# Reading a nanobody interface, edit by edit

Target, an ArsR family transcriptional regulator: MSPSKLDRYLNILETLVDRPRKTDQIAYKTRMKQPMVKHHLVFLVANDVVEKRSSSNKQVFYAITEKGFAVFKTLRAMKYAQKLRDSLSVIDEASEVASVLLKHNPQGKKR

Starting nanobody: QVQLVESGGGLVQPGRSLRLSCAASGYSSAFTYAAWYRQAPGKQRELVASINIAGTTTYADSVKGRFTISRDNGKNTVYLQMNSLKPEDTAVYYCNVEYPDYWGQGTQVTVSS

In silico complex, binder last:
Amino acid sequence: MSPSKLDRYLNILETLVDRPRKTDQIAYKTRMKQPMVKHHLVFLVANDVVEKRSSSNKQVFYAITEKGFAVFKTLRAMKYAQKLRDSLSVIDEASEVASVLLKHNPQGKKR
Amino acid sequence: QVQLVESGGGLVQPGRSLRLSCAASGYSSAFTYAAWYRQAPGKQRELVASINIAGTTTYADSVKGRFTISRDNGKNTVYLQMNSLKPEDTAVYYCNVEYPDYWGQGTQVTVSS
């Protein structure tokens, strides 16, 4: 699963945290086309992360499950941790450049 | 078939409290969303309070600080604690769980001296 695929799953689940939604509502909020949303929903339903529900007027809604909410929280935490690592790597790279500049300019990095 | 039963309404004096209950049946698992709405005669139905799977609540400005939405551990019953009731809170109160198109019969709340 690519990083962009993980983002698509997280975005879908995020829309469902507040309430059950129809496919078109999910597509609108995630800025995904409906066939792509349906594709992801098949996987989520098959794994009990999302539940497919039919209303009395035969409209289909999708609702995040308790398992799905636990999965969502875990994946969101992992993504946040990855973003933090990426930011620290950028800071480390800037420090390496500064260190090189200090070798050619002794007034430089002492701190 | 999903069924919703509201209870706990009644006639009370201003400044008193009521606790509304909504029992949902026909679900095989706990619901992930619940809301209370109210409708006074001649007015549109309005959202009063909601709670989602994360436990995040929302409230209409007119009831903030006075009303509290909650649910039990089984997530099959939703409550609305209504404190410091005012005559303008007089309405039929409806619960709505999971699906936007499912409504209970409503429970009347009348606040009058």

The site spans the target's helical V17, E66 and F69, a loop bearing D18, R19 and P20, and strand residues including E51, R53, F61 and I64. The nanobody approaches it with all three binding loops, CDR1 to CDR3. Numbering runs sequentially along each chain, not by an antibody scheme.

All structures and binding changes here are computational predictions, not observations. Each mutant edits the working design, the best nanobody so far, and is compared with it.

## Y99G

Problem: What is the expected affinity change for Y99G?

Solution: None to speak of, so the working design stays. In CDR3, tyrosine lies against target R53, S54 and S55, while glycine only grazes P20, S55 and F61. Binder E98 switches its salt bridge from target R53 to R19, which may compensate.

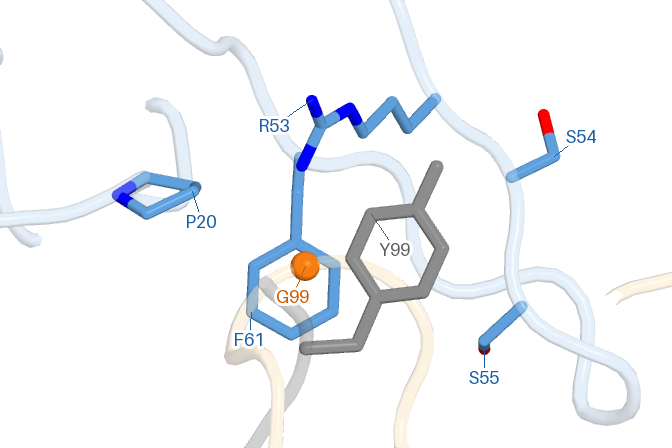
Y99G near target R53, S55 and F61, with the old side chain gray, the new one orange and target residues blue. These views use one predicted model apiece and draw its polar contacts as dashes; the description keeps to bonds found in a majority of the models.

## I53Q and P100G

Problem: What is the predicted binding outcome of I53Q with P100G?

Solution: A large reduction, with no reliable pose. Binder I53, in CDR2, fills a hydrophobic patch of target V17, I64 and F69, and CDR3's P100 rests against target F61. Polar glutamine and flexible glycine could each undermine that packing.

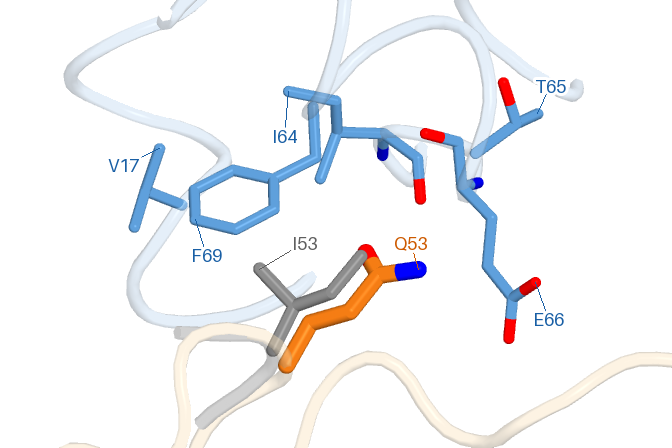
I53Q beside target V17, I64 and F69, with the mutant overlaid on the earlier pose.

## I53W and E98F

Problem: Should I expect I53W with E98F to leave binding intact, or change it?

Solution: Expect a change for the worse. The model cannot place this mutant confidently. Tryptophan may crowd the hydrophobic patch, and phenylalanine cannot keep binder E98's salt bridge to target R53.

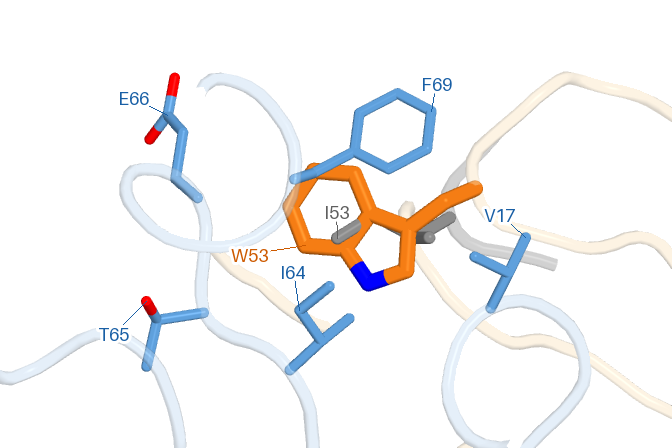
I53W beside target V17, I64 and F69.

## Y33I and A54V

Problem: Does Y33I with A54V weaken or strengthen the modelled association?

Solution: It weakens it greatly, leaving the pose uncertain. CDR1's Y33 lies against target R19 and P20, and CDR2's A54 touches target F69. Both replacements branch near the backbone and may fit poorly, but their effects cannot be separated.

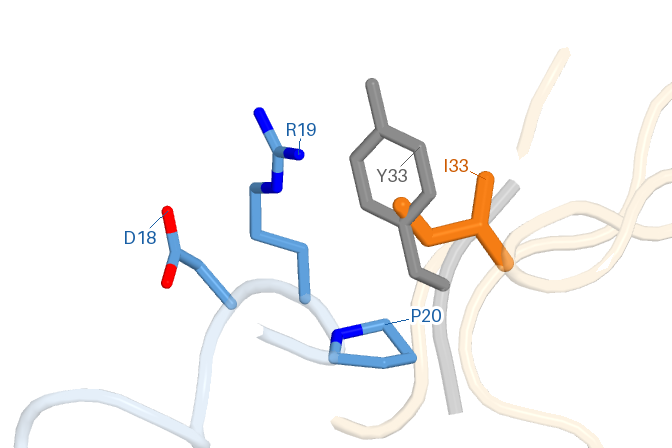
Y33I beside target D18, R19 and P20.

## T57A

Problem: What does T57A do to the predicted strength of the complex?

Solution: Nothing notable, and the edit is not kept. Neither threonine nor alanine at this CDR2 position steadily touches the target. Binder Y102 loses its packing with target S56, apparently at little cost.

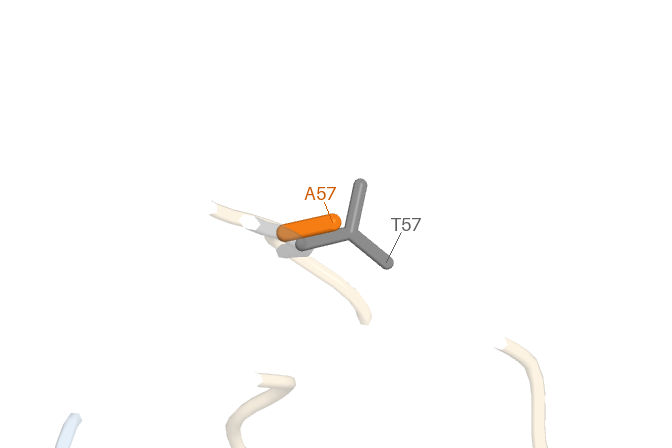
T57A, with no target residue close enough to draw.

## S29N and I53F

Problem: Is S29N with I53F likely to make the binder stickier?

Solution: No, likely less sticky, and no dependable pose emerges. CDR1's S29 hydrogen-bonds to target E51, a geometry that longer asparagine may miss. Phenylalanine keeps binder position 53 hydrophobic but changes its shape.

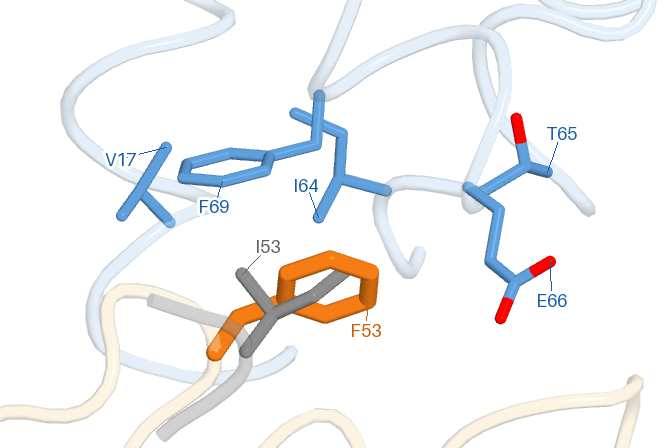
I53F beside target V17, I64 and F69.

## Y33K

Problem: What is the expected affinity change for Y33K?

Solution: An increase, and this becomes the working design. Tyrosine touched target R19 and P20. Lysine lies along D18 and R19 and forms a salt bridge with D18, which plausibly outweighs repulsion from positive R19.

Binder T32 now meets target R19 and P20, and binder A30 reaches target E66. Binder E98 loses its bridge to target R53 and pairs with R19.

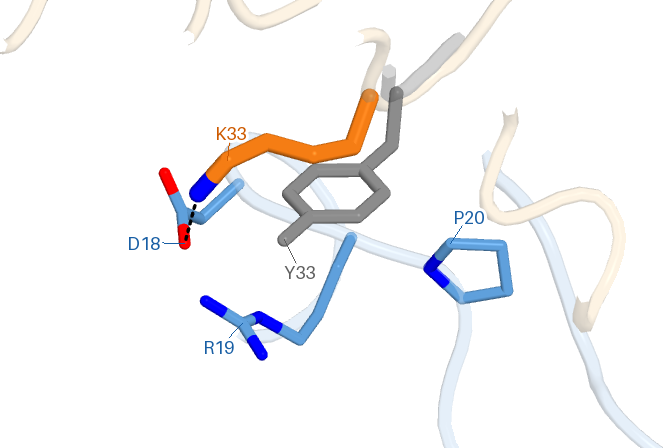
Y33K beside target D18, R19 and P20.

## K33R and N52F

Problem: What is the predicted binding outcome of K33R with N52F?

Solution: A steep reduction, without a trustworthy pose. Both original residues engage target D18, K33 by charge and CDR2's N52 by a hydrogen bond. Phenylalanine cannot make that bond, and arginine, though still positive, may fit differently beside target R19.

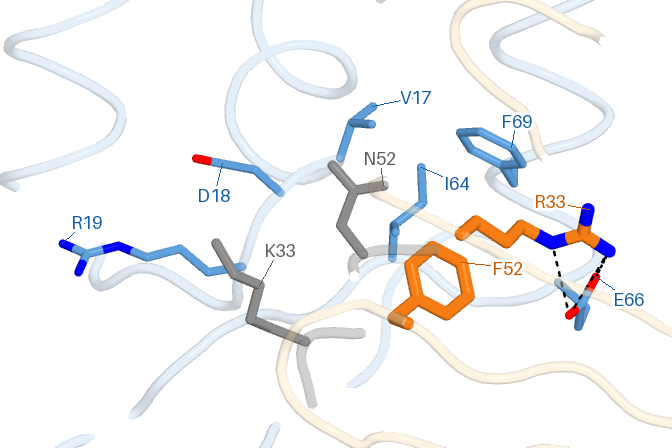
N52F and K33R near target V17, D18 and R19.

## T32I and Y99G

Problem: Should I expect T32I with Y99G to leave binding intact, or change it?

Solution: Expect a change much for the worse, with placement unresolved. Binder T32 nestles against target R19 and P20, and Y99 touches target R53. Y99G was neutral in the starting design, so suspicion falls on T32I.

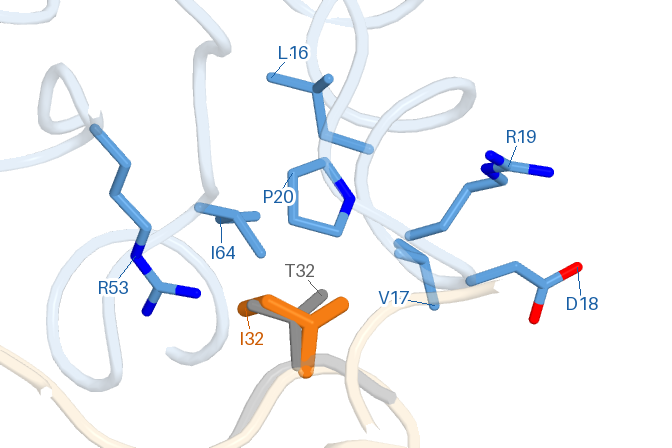
T32I near target D18, R19 and P20.

## T32I

Problem: Does T32I alone weaken or strengthen the modelled association?

Solution: It weakens it sharply, so this edit suffices to unsettle the pose. Isoleucine is larger than threonine and lacks its hydroxyl. Either difference could matter beside target R19 and P20.

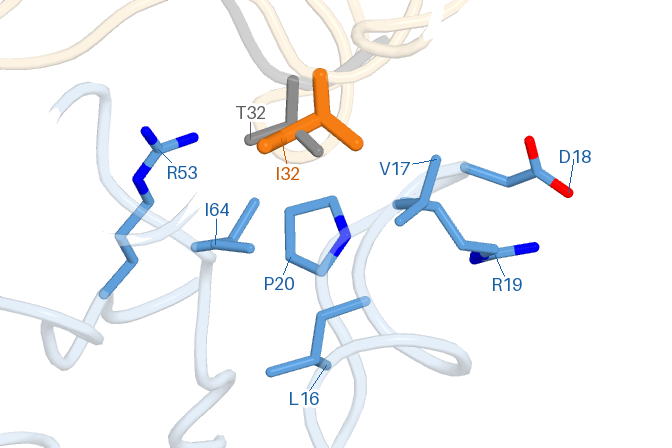
T32I by itself, near target R19 and P20.

## A30W and K33M

Problem: What does A30W with K33M do to the predicted strength of the complex?

Solution: It weakens it greatly, and no clear pose results. Methionine resembles lysine in shape but lacks the charge that pairs with target D18. Tryptophan also adds considerable bulk where alanine touched target E66.

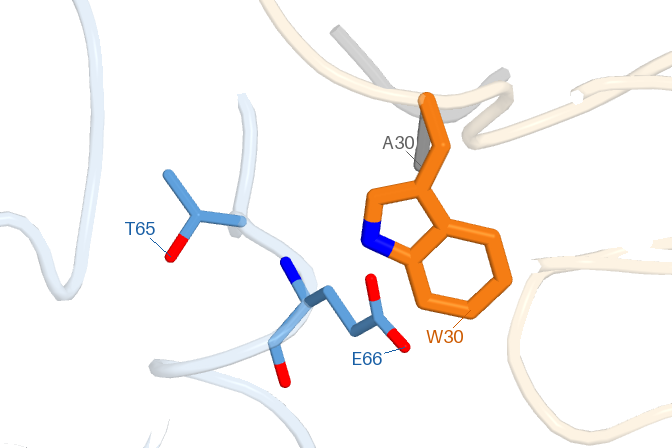
A30W beside target T65 and E66.

## I53Y

Problem: Is I53Y likely to make the binder stickier?

Solution: No, likely far less sticky, with the pose in doubt. This single edit suggests that target V17, I64 and F69 accommodate compact isoleucine much better than a long ring with a polar tip.

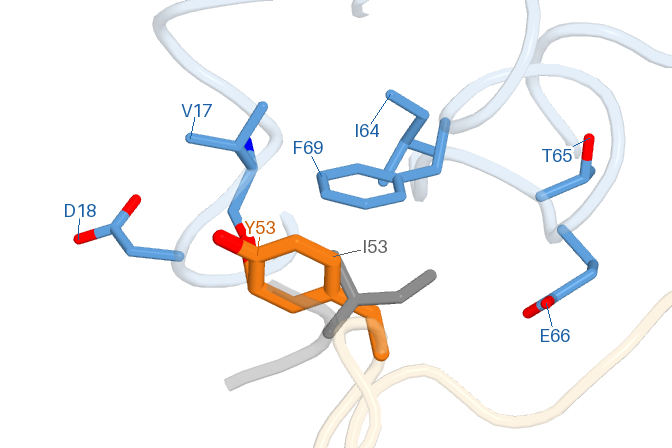
I53Y beside target V17, I64 and F69.

## I53L and E98V

Problem: What is the expected affinity change for I53L with E98V?

Solution: A large decrease, with no settled placement. Leucine brings different branching to the hydrophobic patch, while valine removes binder E98's salt bridge to target R19. Either edit could be responsible.

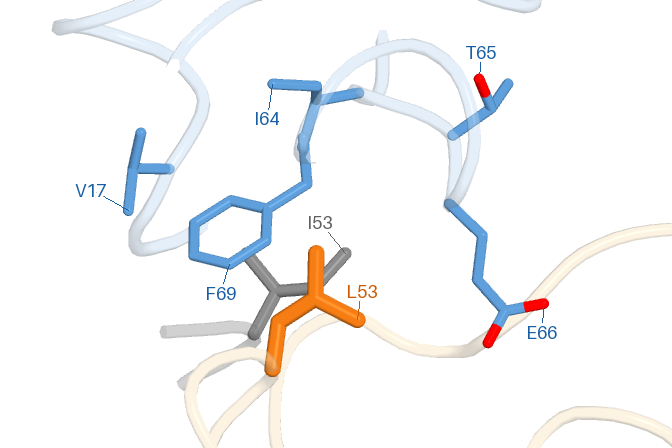
I53L beside target V17, I64 and F69.

## A30F and A54M

Problem: What is the predicted binding outcome of A30F with A54M?

Solution: A reduction, despite added contacts. Binder F30 touches target T65 as well as E66 and gains a backbone hydrogen bond to target R53. Binder M54 reaches target V17 as well as F69. However, binder K33 loses its hold on target D18 and R19, salt bridge included, which may outweigh those gains.

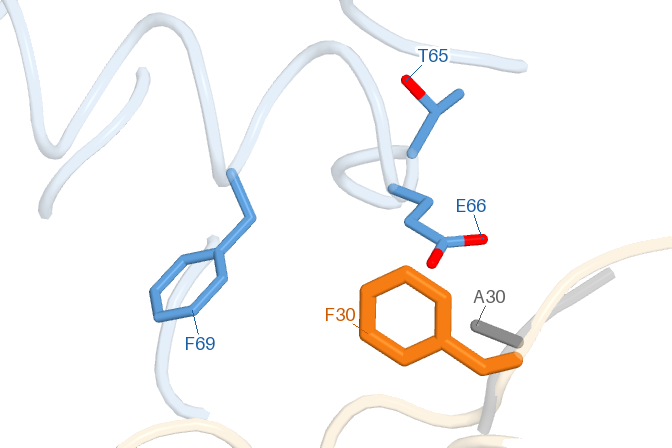
A30F near target T65, E66 and F69.

## N52K

Problem: Should I expect N52K to leave binding intact, or change it?

Solution: Expect a change much for the worse, without a convincing pose. Lysine might seem suited to acidic target D18, but asparagine already hydrogen-bonds there. A longer, positive side chain may overshoot or be repelled by binder K33.

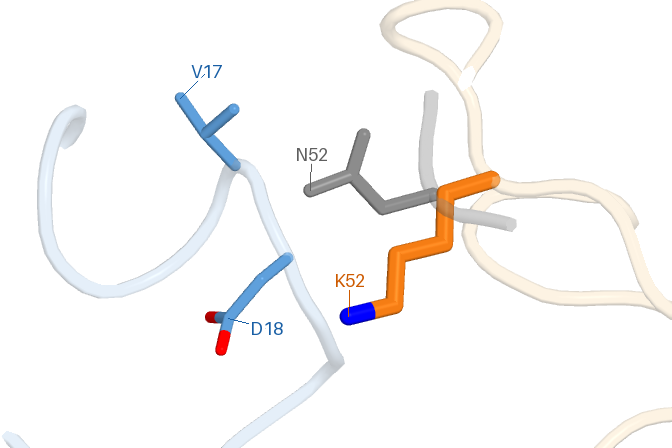
N52K beside target V17 and D18.

## A30I and Y99G

Problem: Does A30I with Y99G weaken or strengthen the modelled association?

Solution: It strengthens it greatly, and both edits enter the working design. Binder I30 keeps alanine's contact with target E66 and adds a backbone hydrogen bond to target R53. Glycine gives up tyrosine's packing against that arginine and only brushes it, P20 and F61.

Removing the ring may let CDR1 settle against target R53. Still, F30 made the same bond in a weaker mutant, and A30I is not tested alone, so the credit belongs to the pair.

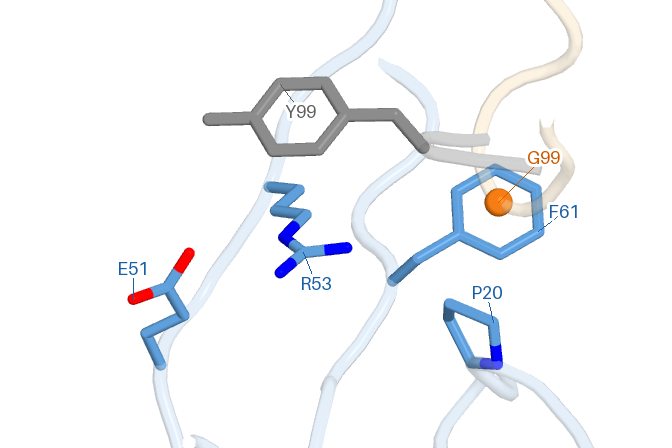
Y99G near target P20, R53 and F61.

## I53F and G99R

Problem: What does I53F with G99R do to the predicted strength of the complex?

Solution: It weakens it severely, leaving no reliable pose. A ring again replaces isoleucine against target V17, I64 and F69. Arginine adds bulk and positive charge near target R53, so both edits are suspects.

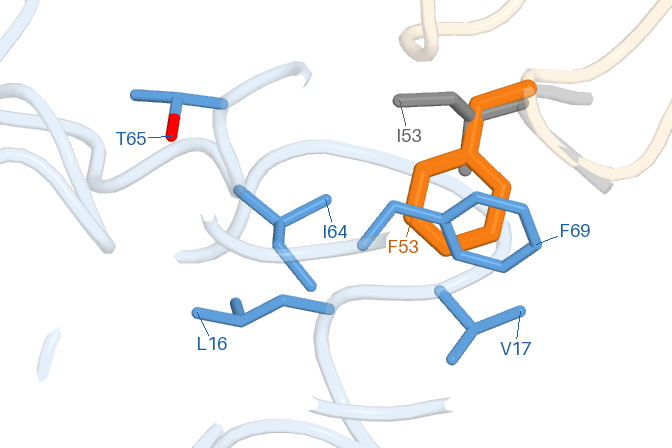
I53F near target V17, I64 and F69.

## P100T

Problem: Is P100T likely to make the binder stickier?

Solution: No, likely far less sticky. Proline sits against target R53, S55 and F61, whereas threonine makes no lasting contact. Binder Y27 and S29 lose hydrogen bonds to target R53 and E51, respectively, though binder S28 and D101 form new ones. Proline's rigid ring probably both fills this surface and holds the loop in shape.

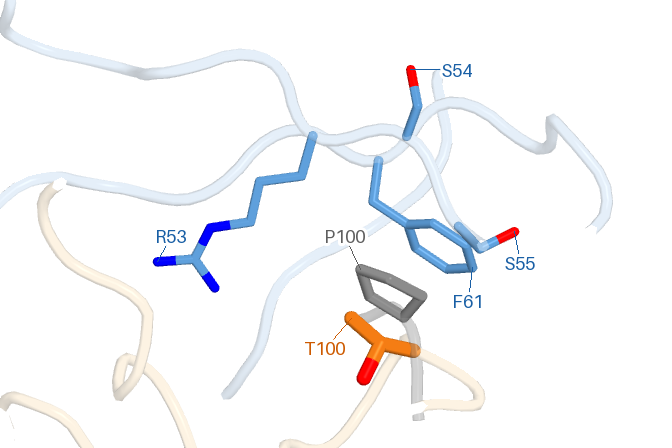
P100T near target R53, S55 and F61.

## What this target wants

The best design carries A30I, Y33K and Y99G: QVQLVESGGGLVQPGRSLRLSCAASGYSSIFTKAAWYRQAPGKQRELVASINIAGTTTYADSVKGRFTISRDNGKNTVYLQMNSLKPEDTAVYYCNVEGPDYWGQGTQVTVSS

It is predicted to bind far better than the start, with moderate confidence in its interface.

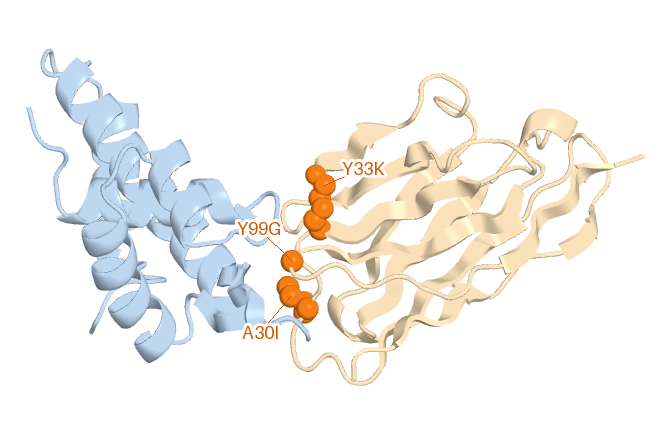
The final complex, with the target pale blue, the binder pale orange and the changed side chains as orange spheres.

The predictions favor compact hydrophobic contacts, with binder I53 against target V17, I64 and F69, A54 beside F69, and P100 against R53, S55 and F61. At the target's charged loop, they favor binder K33 and N52 for D18, acidic E98 for R19, and small T32 against R19 and P20.

They also favor isoleucine at binder position 30 together with glycine at 99. In that arrangement, binder Y27, S29 and the I30 backbone hydrogen-bond to target R53, and S29 also reaches E51.

The clearest edits to avoid are T32I, N52K, I53Y and P100T, each predicted to be very costly alone. Aromatic residues at binder position 53 and loss of the salt bridge to target D18 also consistently accompany weaker predicted binding.